User: How can a helical binder cover exposed methionines and branched hydrocarbon side chains while accommodating the charged residues around them? That is the problem posed by this site on an SNF7 family protein from Rhabditida.

Target: MMGLFGKKKDPKEQVREMQRKMRAEMRSLDRQVYAIQREEQKVTKEIKEAAKKGDREVCVVLAKSLLQSRKVIHDSCPLL

Starting binder: DEEEDEDEEEREEEVERRARELSDSNISSIAQFIKSITRLLILAEMIRELLEQGGVDEDDEEEKEELEEIERKIKKFKEAWKSRVQ

Co-folded model of the target and the binder:
């Protein structure tokens, strides 16, 4: 009878294991959201600095890169 | 007609390289974000199904509250994602 109790397939243990995985994924997502926001601020700052220097070509290329990123995000929205 | 093109071509190449690096980094971040959200949705559904099969017990309330908090966070993650579309 002891063999049945030495179990990894207990439904309660399965839920606890899945909850641990969910918490780890939530922490990872918090970091990813923060990183996305930081990257956007960095690009915006780079565009501002290029504009101060009068580097019109730099501004256009960086803005193009930002728009390309938005297109990828927009195309992925239906998945969410 | 004085031409000062010697550095302009090199500057253009540097700017193009930086733009490509930013674009590649953003695409990788987007893929990872979608992957993480998909995993969370799958895990949440699996837990919900296990709780329904187990019936009502005393630990049910704590697990229910955690599921609701996770759904709230998923909604916030979707909103943060949408703000980048603007």
């Amino acid at each position: 009878m002891m063999g049945l109790f030495g179990k990894k397939k207990d439904p309660k243990e399965q839920v606890r294991e899945m909850q641990r995985k969910m918490r780890a994924e939530m922490r990872s997502l918090d970091r990813q959201v923060y990183a996305i926001q930081r990257e956007e601020q960095k690009v915006t700052k780079e565009i501002k600095e290029a504009a101060k220097k009068g580097d019109r070509e730099v501004c256009v290329v960086l803005a193009k890169s930002l728009l390309q990123s938005r297109k990828v995000i927009h195309d992925s929205c239906p998945l969410l | 007609d004085e031409e000062e093109d010697e550095d302009e071509e090199e500057r253009e190449e540097e700017v193009e390289r930086r733009a490509r690096e930013l674009s590649d980094s953003n695409i990788s971040s987007i893929a990872q974000f979608i992957k993480s959200i998909t995993r969370l949705l799958i895990l949440a559904e699996m837990i919900r199904e296990l709780l329904e099969q187990g019936g009502v017990d005393e630990d049910d309330e704590e697990e229910k509250e955690e599921l609701e908090e996770i759904e709230r966070k998923i909604k916030k993650f979707k909103e943060a994602w949408k703000s980048r579309v603007q």

Model: It has to match greasy surfaces in shape while giving polar groups a partner or access to water. All structures and outcomes here are model predictions, untested by experiment. Each design is compared with the baseline, the best binder so far. Replacements are always in the binder, and the residues they contact belong to the target.

User: What do N26R and E66L do? Asn26 hydrogen-bonds to target Ser69, and Glu66 to Gln19, with a salt bridge to Arg23.

Model: The pair is predicted to strengthen binding and becomes the baseline. The binder shifts, Arg26 forms a salt bridge with target Glu40, and binder Leu66 rests against Met22. The new charge pair and the hydrophobic contact may both help.

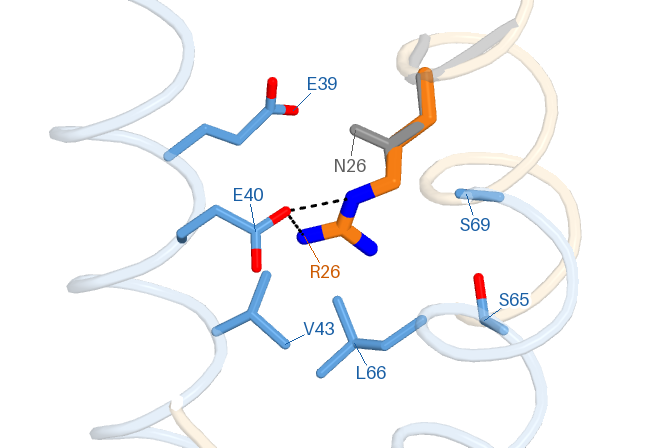
N26R near target Glu40, Leu66 and Ser69, with the old side chain gray, the new one orange and target residues blue. These views use one predicted model apiece and draw its polar contacts as dashes; the text goes by what most predictions agree on, which may be fewer bonds.

User: And R26H with E69F? Arg26 pairs with target Glu40, while binder Glu69 lies against Met26.

Model: Predicted binding is weaker, so the baseline stays. Phe69 still touches Met26, and His26 hydrogen-bonds to Ser69 but has no salt bridge. Histidine is shorter and mostly neutral, which probably suits Glu40 less well.

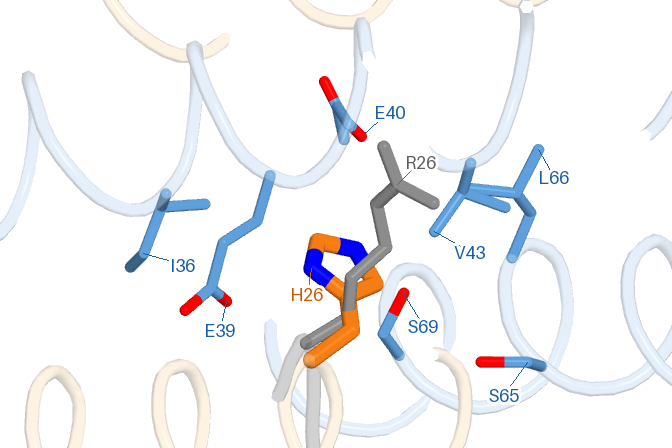
R26H near target Glu40 and Ser69, with the old binder overlaid on the new pose.

User: What about L22I, S23V and L50T? Leu22 contacts target Val43, Ser23 grazes Ser65, and Leu50 covers Gln14, Val15 and Met18.

Model: This design is favored by the calculation and carried forward. Ile22 keeps Val43, Val23 sits more fully against Ser65, and Thr50 meets Pro11 and Val15. Compact, branched side chains may fit better here, though their contributions cannot be separated.

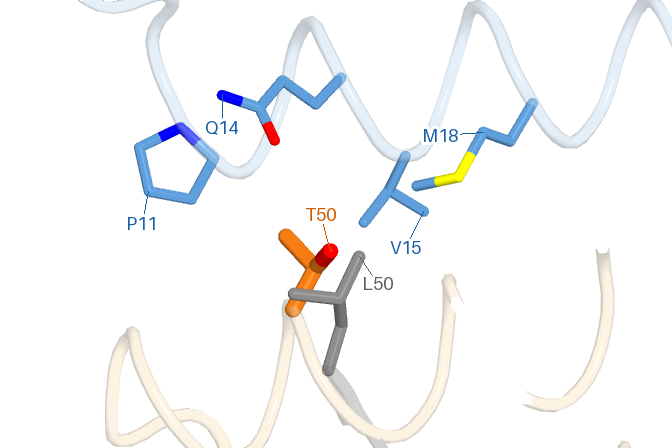
L50T beside target Pro11, Gln14, Val15 and Met18.

User: How do S36I and D59F fare? Ser36 hydrogen-bonds to target Glu25 and Gln32; Asp59, in a loop, has no lasting contact.

Model: Predicted binding is about the same, and neither is kept. Ile36 gives up the hydrogen bonds and lies against Glu25, Ser28 and Leu29, while Phe59 finds no steady partner. Extra packing may just offset the polar loss.

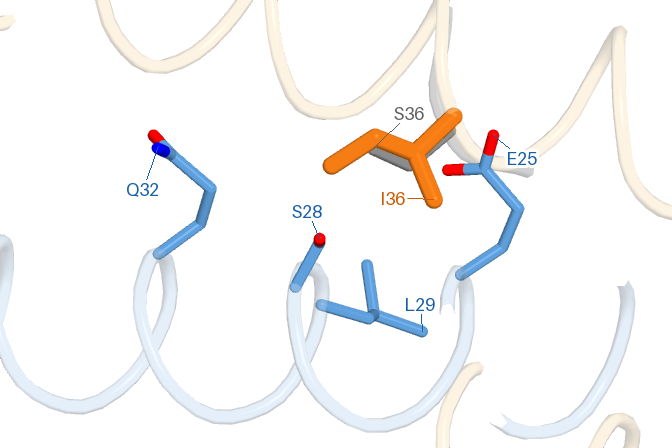
S36I among target Glu25, Ser28, Leu29 and Gln32.

User: What follows from R26K and E69Q? Arg26 engages target Glu40, Leu66 and Ser69, and Glu69 still contacts Met26.

Model: The combination is computed to be favorable, making a new baseline. Lys26 preserves the Glu40 salt bridge and Ser69 hydrogen bond and also touches Ile36, while Gln69 only brushes Met26. Lysine's slimmer tip might fit better, or removing a binder charge might help.

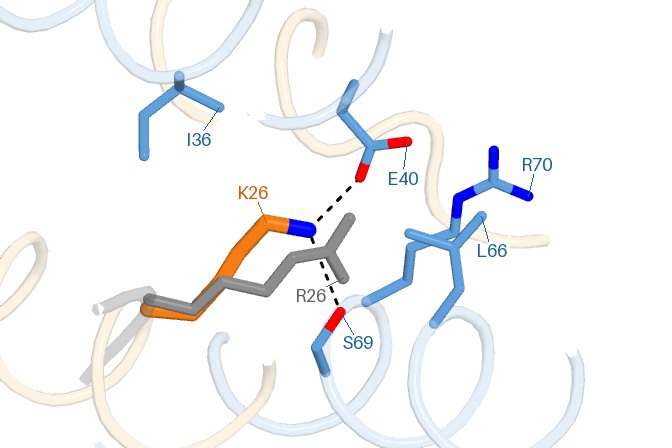
R26K near target Ile36, Glu40 and Ser69.

User: Consider R18H and I74L. Arg18 forms salt bridges with target Glu39 and Glu46, close to the positive Lys42; Ile74 skims Leu80.

Model: Predicted binding is much weaker, and both are dropped. His18 manages a hydrogen bond to Glu46, and Leu74 has no stable contact. Losing both salt bridges is the likeliest cause, although the second replacement could contribute.

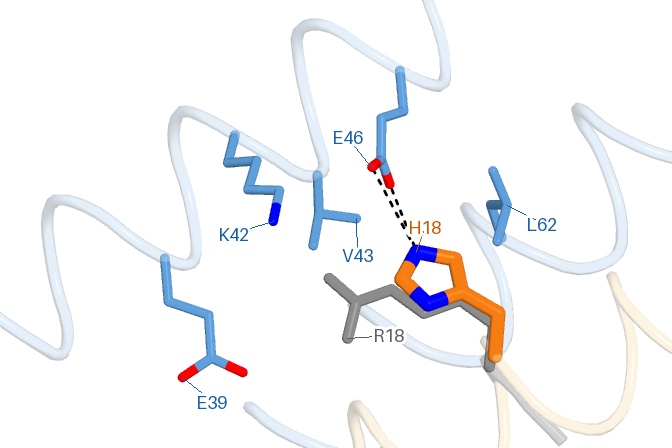
R18H near target Glu39, Lys42 and Glu46.

User: What of A19H, L43Y and M46L? Ala19 has a backbone hydrogen bond to target Ser65, Leu43 touches Met18, Lys21 and Met22, and Met46 touches Met18.

Model: They are disfavored by the calculation and not retained. His19 hydrogen-bonds to Ser65 and Leu46 keeps Met18, but Tyr43 loses it. The two new rings may fit poorly where smaller aliphatic side chains sat.

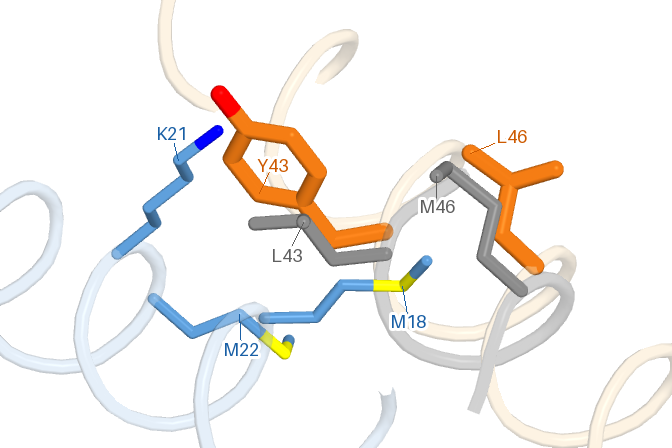
L43Y and M46L against target Met18, Lys21 and Met22.

User: And R84L with V85L, in the binder's tail? Neither old residue holds a steady contact.

Model: These replacements are predicted to weaken binding, so the tail stays as it is. Leu84 reaches target Glu40, and both leucines contact Arg70. Hydrocarbon probably gains little against such charged neighbors.

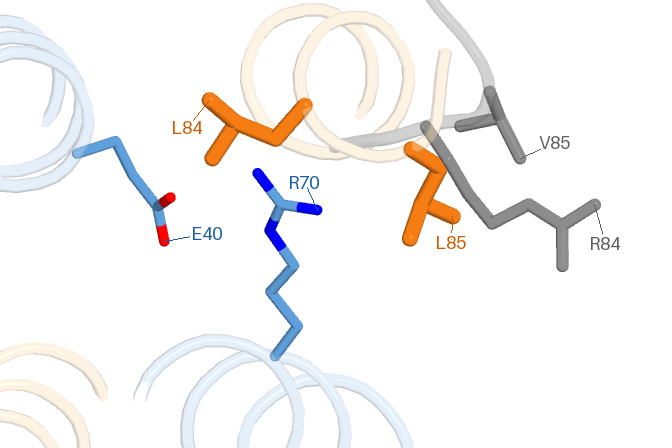
R84L and V85L near target Glu40 and Arg70, with the old binder overlaid on the new pose.

User: What do S36I and D59F do on the present baseline? Ser36 still bonds to target Glu25 and Gln32, and Asp59 remains unengaged.

Model: This time the pair is computed to be unfavorable, and it is set aside. Ile36 again sacrifices the hydrogen bonds, while Phe59 now touches Lys12, Val15 and Arg16. Whether added packing repays the polar loss seems to depend on the surrounding sequence.

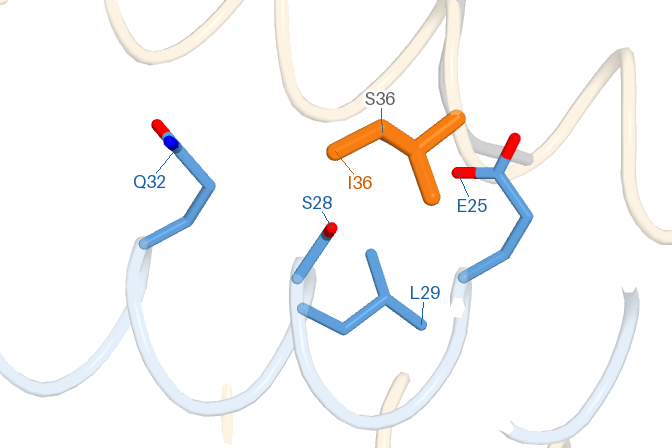
S36I beside target Glu25, Ser28, Leu29 and Gln32.

User: How about V23L, L40F and F77Y? Val23 meets target Gln68 and Ser69; Leu40 spans Met22, Glu25, Met26 and Leu29; Phe77 touches Val33, Ile73 and Leu80.

Model: The calculation strongly disfavors this design, leaving the baseline in place. Leu23 keeps its partners and Phe40 loses Glu25. Tyr77 leaves its hydrophobic partners for Leu29 and hydrogen bonds to Asp30 and the Met26 backbone. All three side chains grow, so crowding is plausible.

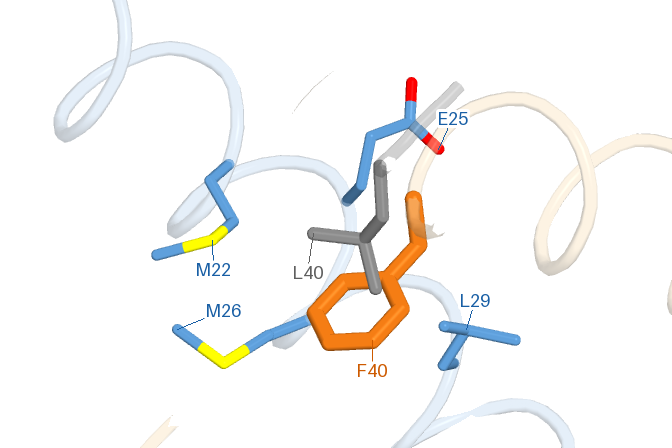
L40F against target Met22, Glu25, Met26 and Leu29.

User: What happens with I47Y and K73V? Ile47 contacts target Val15 and Met18; Lys73 lies along Met26 and Leu29 and pairs with Asp30.

Model: Binding is predicted to weaken, and neither is adopted. Tyr47 adds contacts with Gln19 and Met22, while Val73 keeps the packing but loses the salt bridge. That loss, or the ring's bulk, may outweigh the gains.

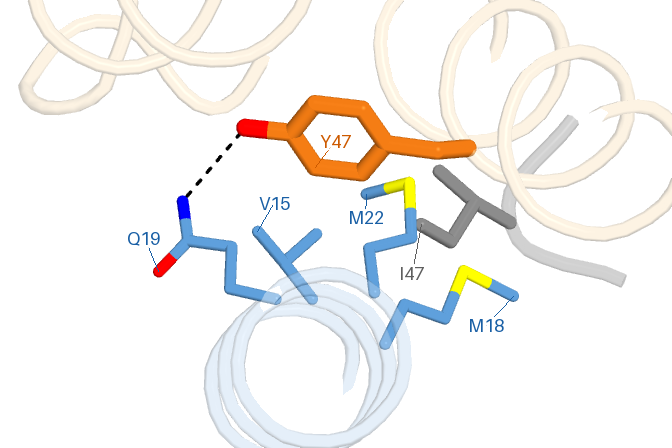
I47Y near target Val15, Met18, Gln19 and Met22.

User: And K26R, K76R and W81V? Lys26 pairs with target Glu40, Lys76 touches Val33, and Trp81 covers Ile36, Ser69, Arg70 and Ile73.

Model: The calculation shows essentially no change, so the baseline stands. Arg26 keeps the salt bridge, Arg76 gains one with Asp30, and Val81 touches only Ile73. Either positive residue seems workable at 26, and the tryptophan may be dispensable.

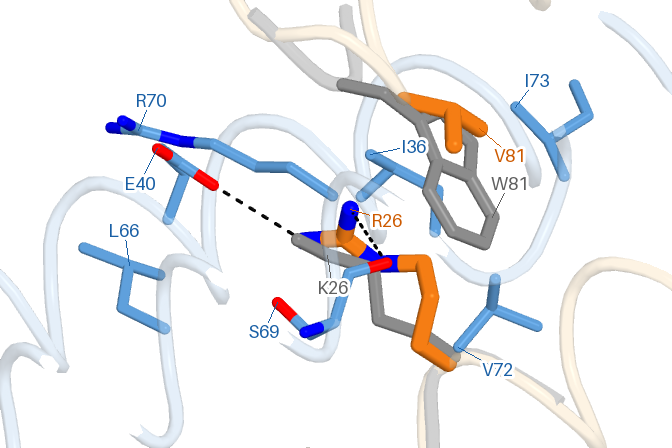
K26R and W81V near target Ile36, Glu40, Ser69 and Ile73.

User: What about W81V with L40I? Trp81 has those same partners, and Leu40 spans target Met22, Glu25, Met26 and Leu29.

Model: Predicted binding is stronger, and this becomes the baseline. Ile40 retains its predecessor's contacts, while Val81 rests against Ile36 and Ile73. The contacts do not explain the gain, though a subtler improvement in shape is possible.

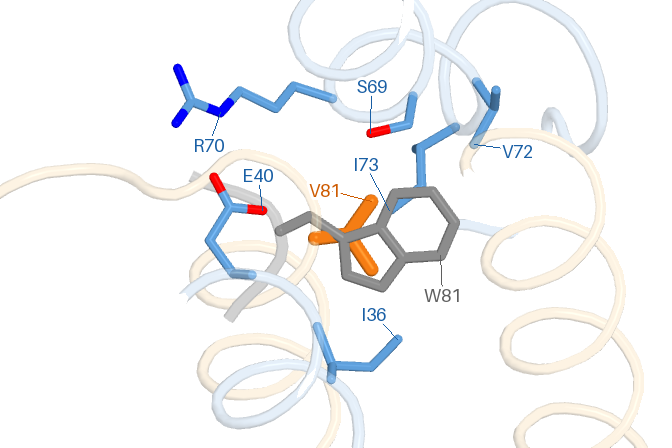
W81V near target Ile36, Arg70 and Ile73.

User: How do I47A and I74E compare? Ile47 now touches target Met18 and Gln19, and Ile74 touches Leu80.

Model: They are computed to be unfavorable and are discarded. The pose moves, Ala47 contacts Val15 and Met18, and Glu74 loses Leu80. Less hydrophobic cover is a likely reason, and binder Arg18 also loses its salt bridge to Glu39.

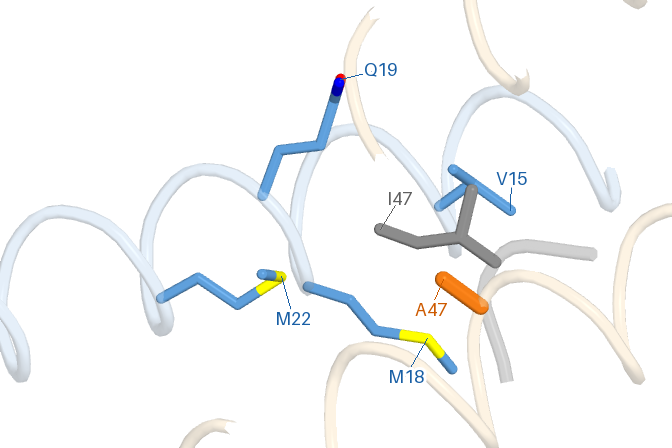
I47A beside target Val15, Met18, Gln19 and Met22.

User: What do A19G and D59F give? Ala19 hydrogen-bonds through its backbone to target Ser65, and Asp59 has no regular partner.

Model: They are predicted to weaken binding greatly, and the baseline remains. Gly19 keeps the hydrogen bond and Phe59 makes no lasting contact, so these contacts explain little. Glycine may destabilize the helix, though an exposed phenylalanine could share the blame.

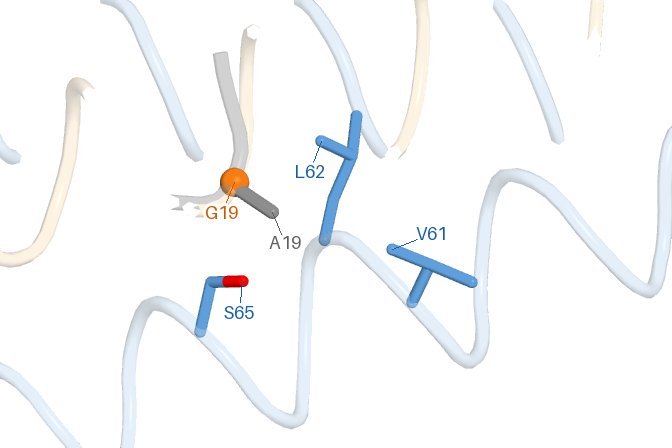
A19G near target Val61, Leu62 and Ser65.

User: And I30V with V85L? Ile30 sits against target Val72 and Ile73, while Val85 has no consistent contact.

Model: Predicted binding hardly changes, and neither is kept. Val30 holds only Ile73, and Leu85 grazes Val33 and Gln37. These differences may be too small to matter.

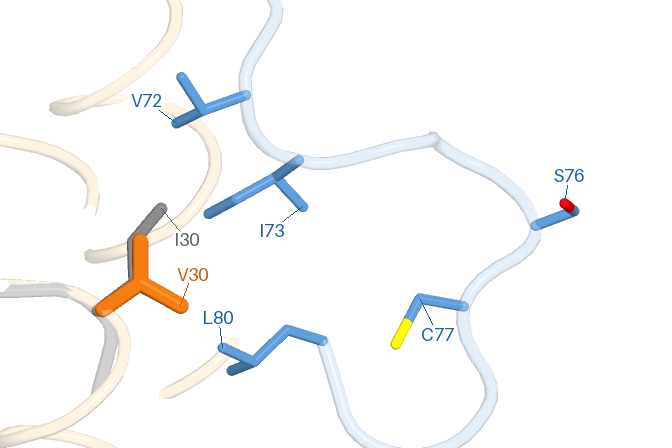
I30V near target Val72 and Ile73.

User: Which design is best overall?

Model: It is the baseline that carries L22I, S23V, N26K, L40I, L50T, E66L, E69Q and W81V. Its predicted binding is far stronger than the starting binder's, and its modelled interface is confident.

Final binder: DEEEDEDEEEREEEVERRAREIVDSKISSIAQFIKSITRILILAEMIRETLEQGGVDEDDEEEKELLEQIERKIKKFKEAVKSRVQ

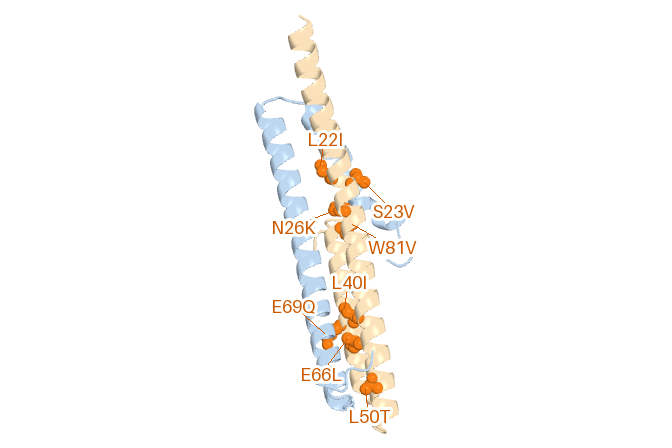
The final complex, with the target pale blue, the binder pale orange and side chains that differ from the start as orange spheres.

User: What does this target want from a binder?

Model: The predictions favor a hydrophobic core flanked by well-placed charges, though every design combines replacements, so single-position preferences are inferences. Medium-sized aliphatic side chains at binder positions 40, 43, 47 and 66 cover target Met18, Met22, Met26 and Leu29. Phe77 and Val81 cover target Val33, Ile36 and Ile73, and compact, branched residues suit binder positions 22, 23 and 50.

Around that core, the calculations favor binder Arg18 facing Glu39 and Glu46, lysine or arginine at 26 facing Glu40, and Lys73 facing Asp30. Binder Ser36 supplies hydrogen bonds to Glu25 and Gln32, and alanine is the preferred residue at 19.

The predictions argue against histidine in place of the salt-bridging residues, aromatic rings at 40, 43 or 47, glycine at 19, and extra hydrophobic bulk in the binder's loop or tail.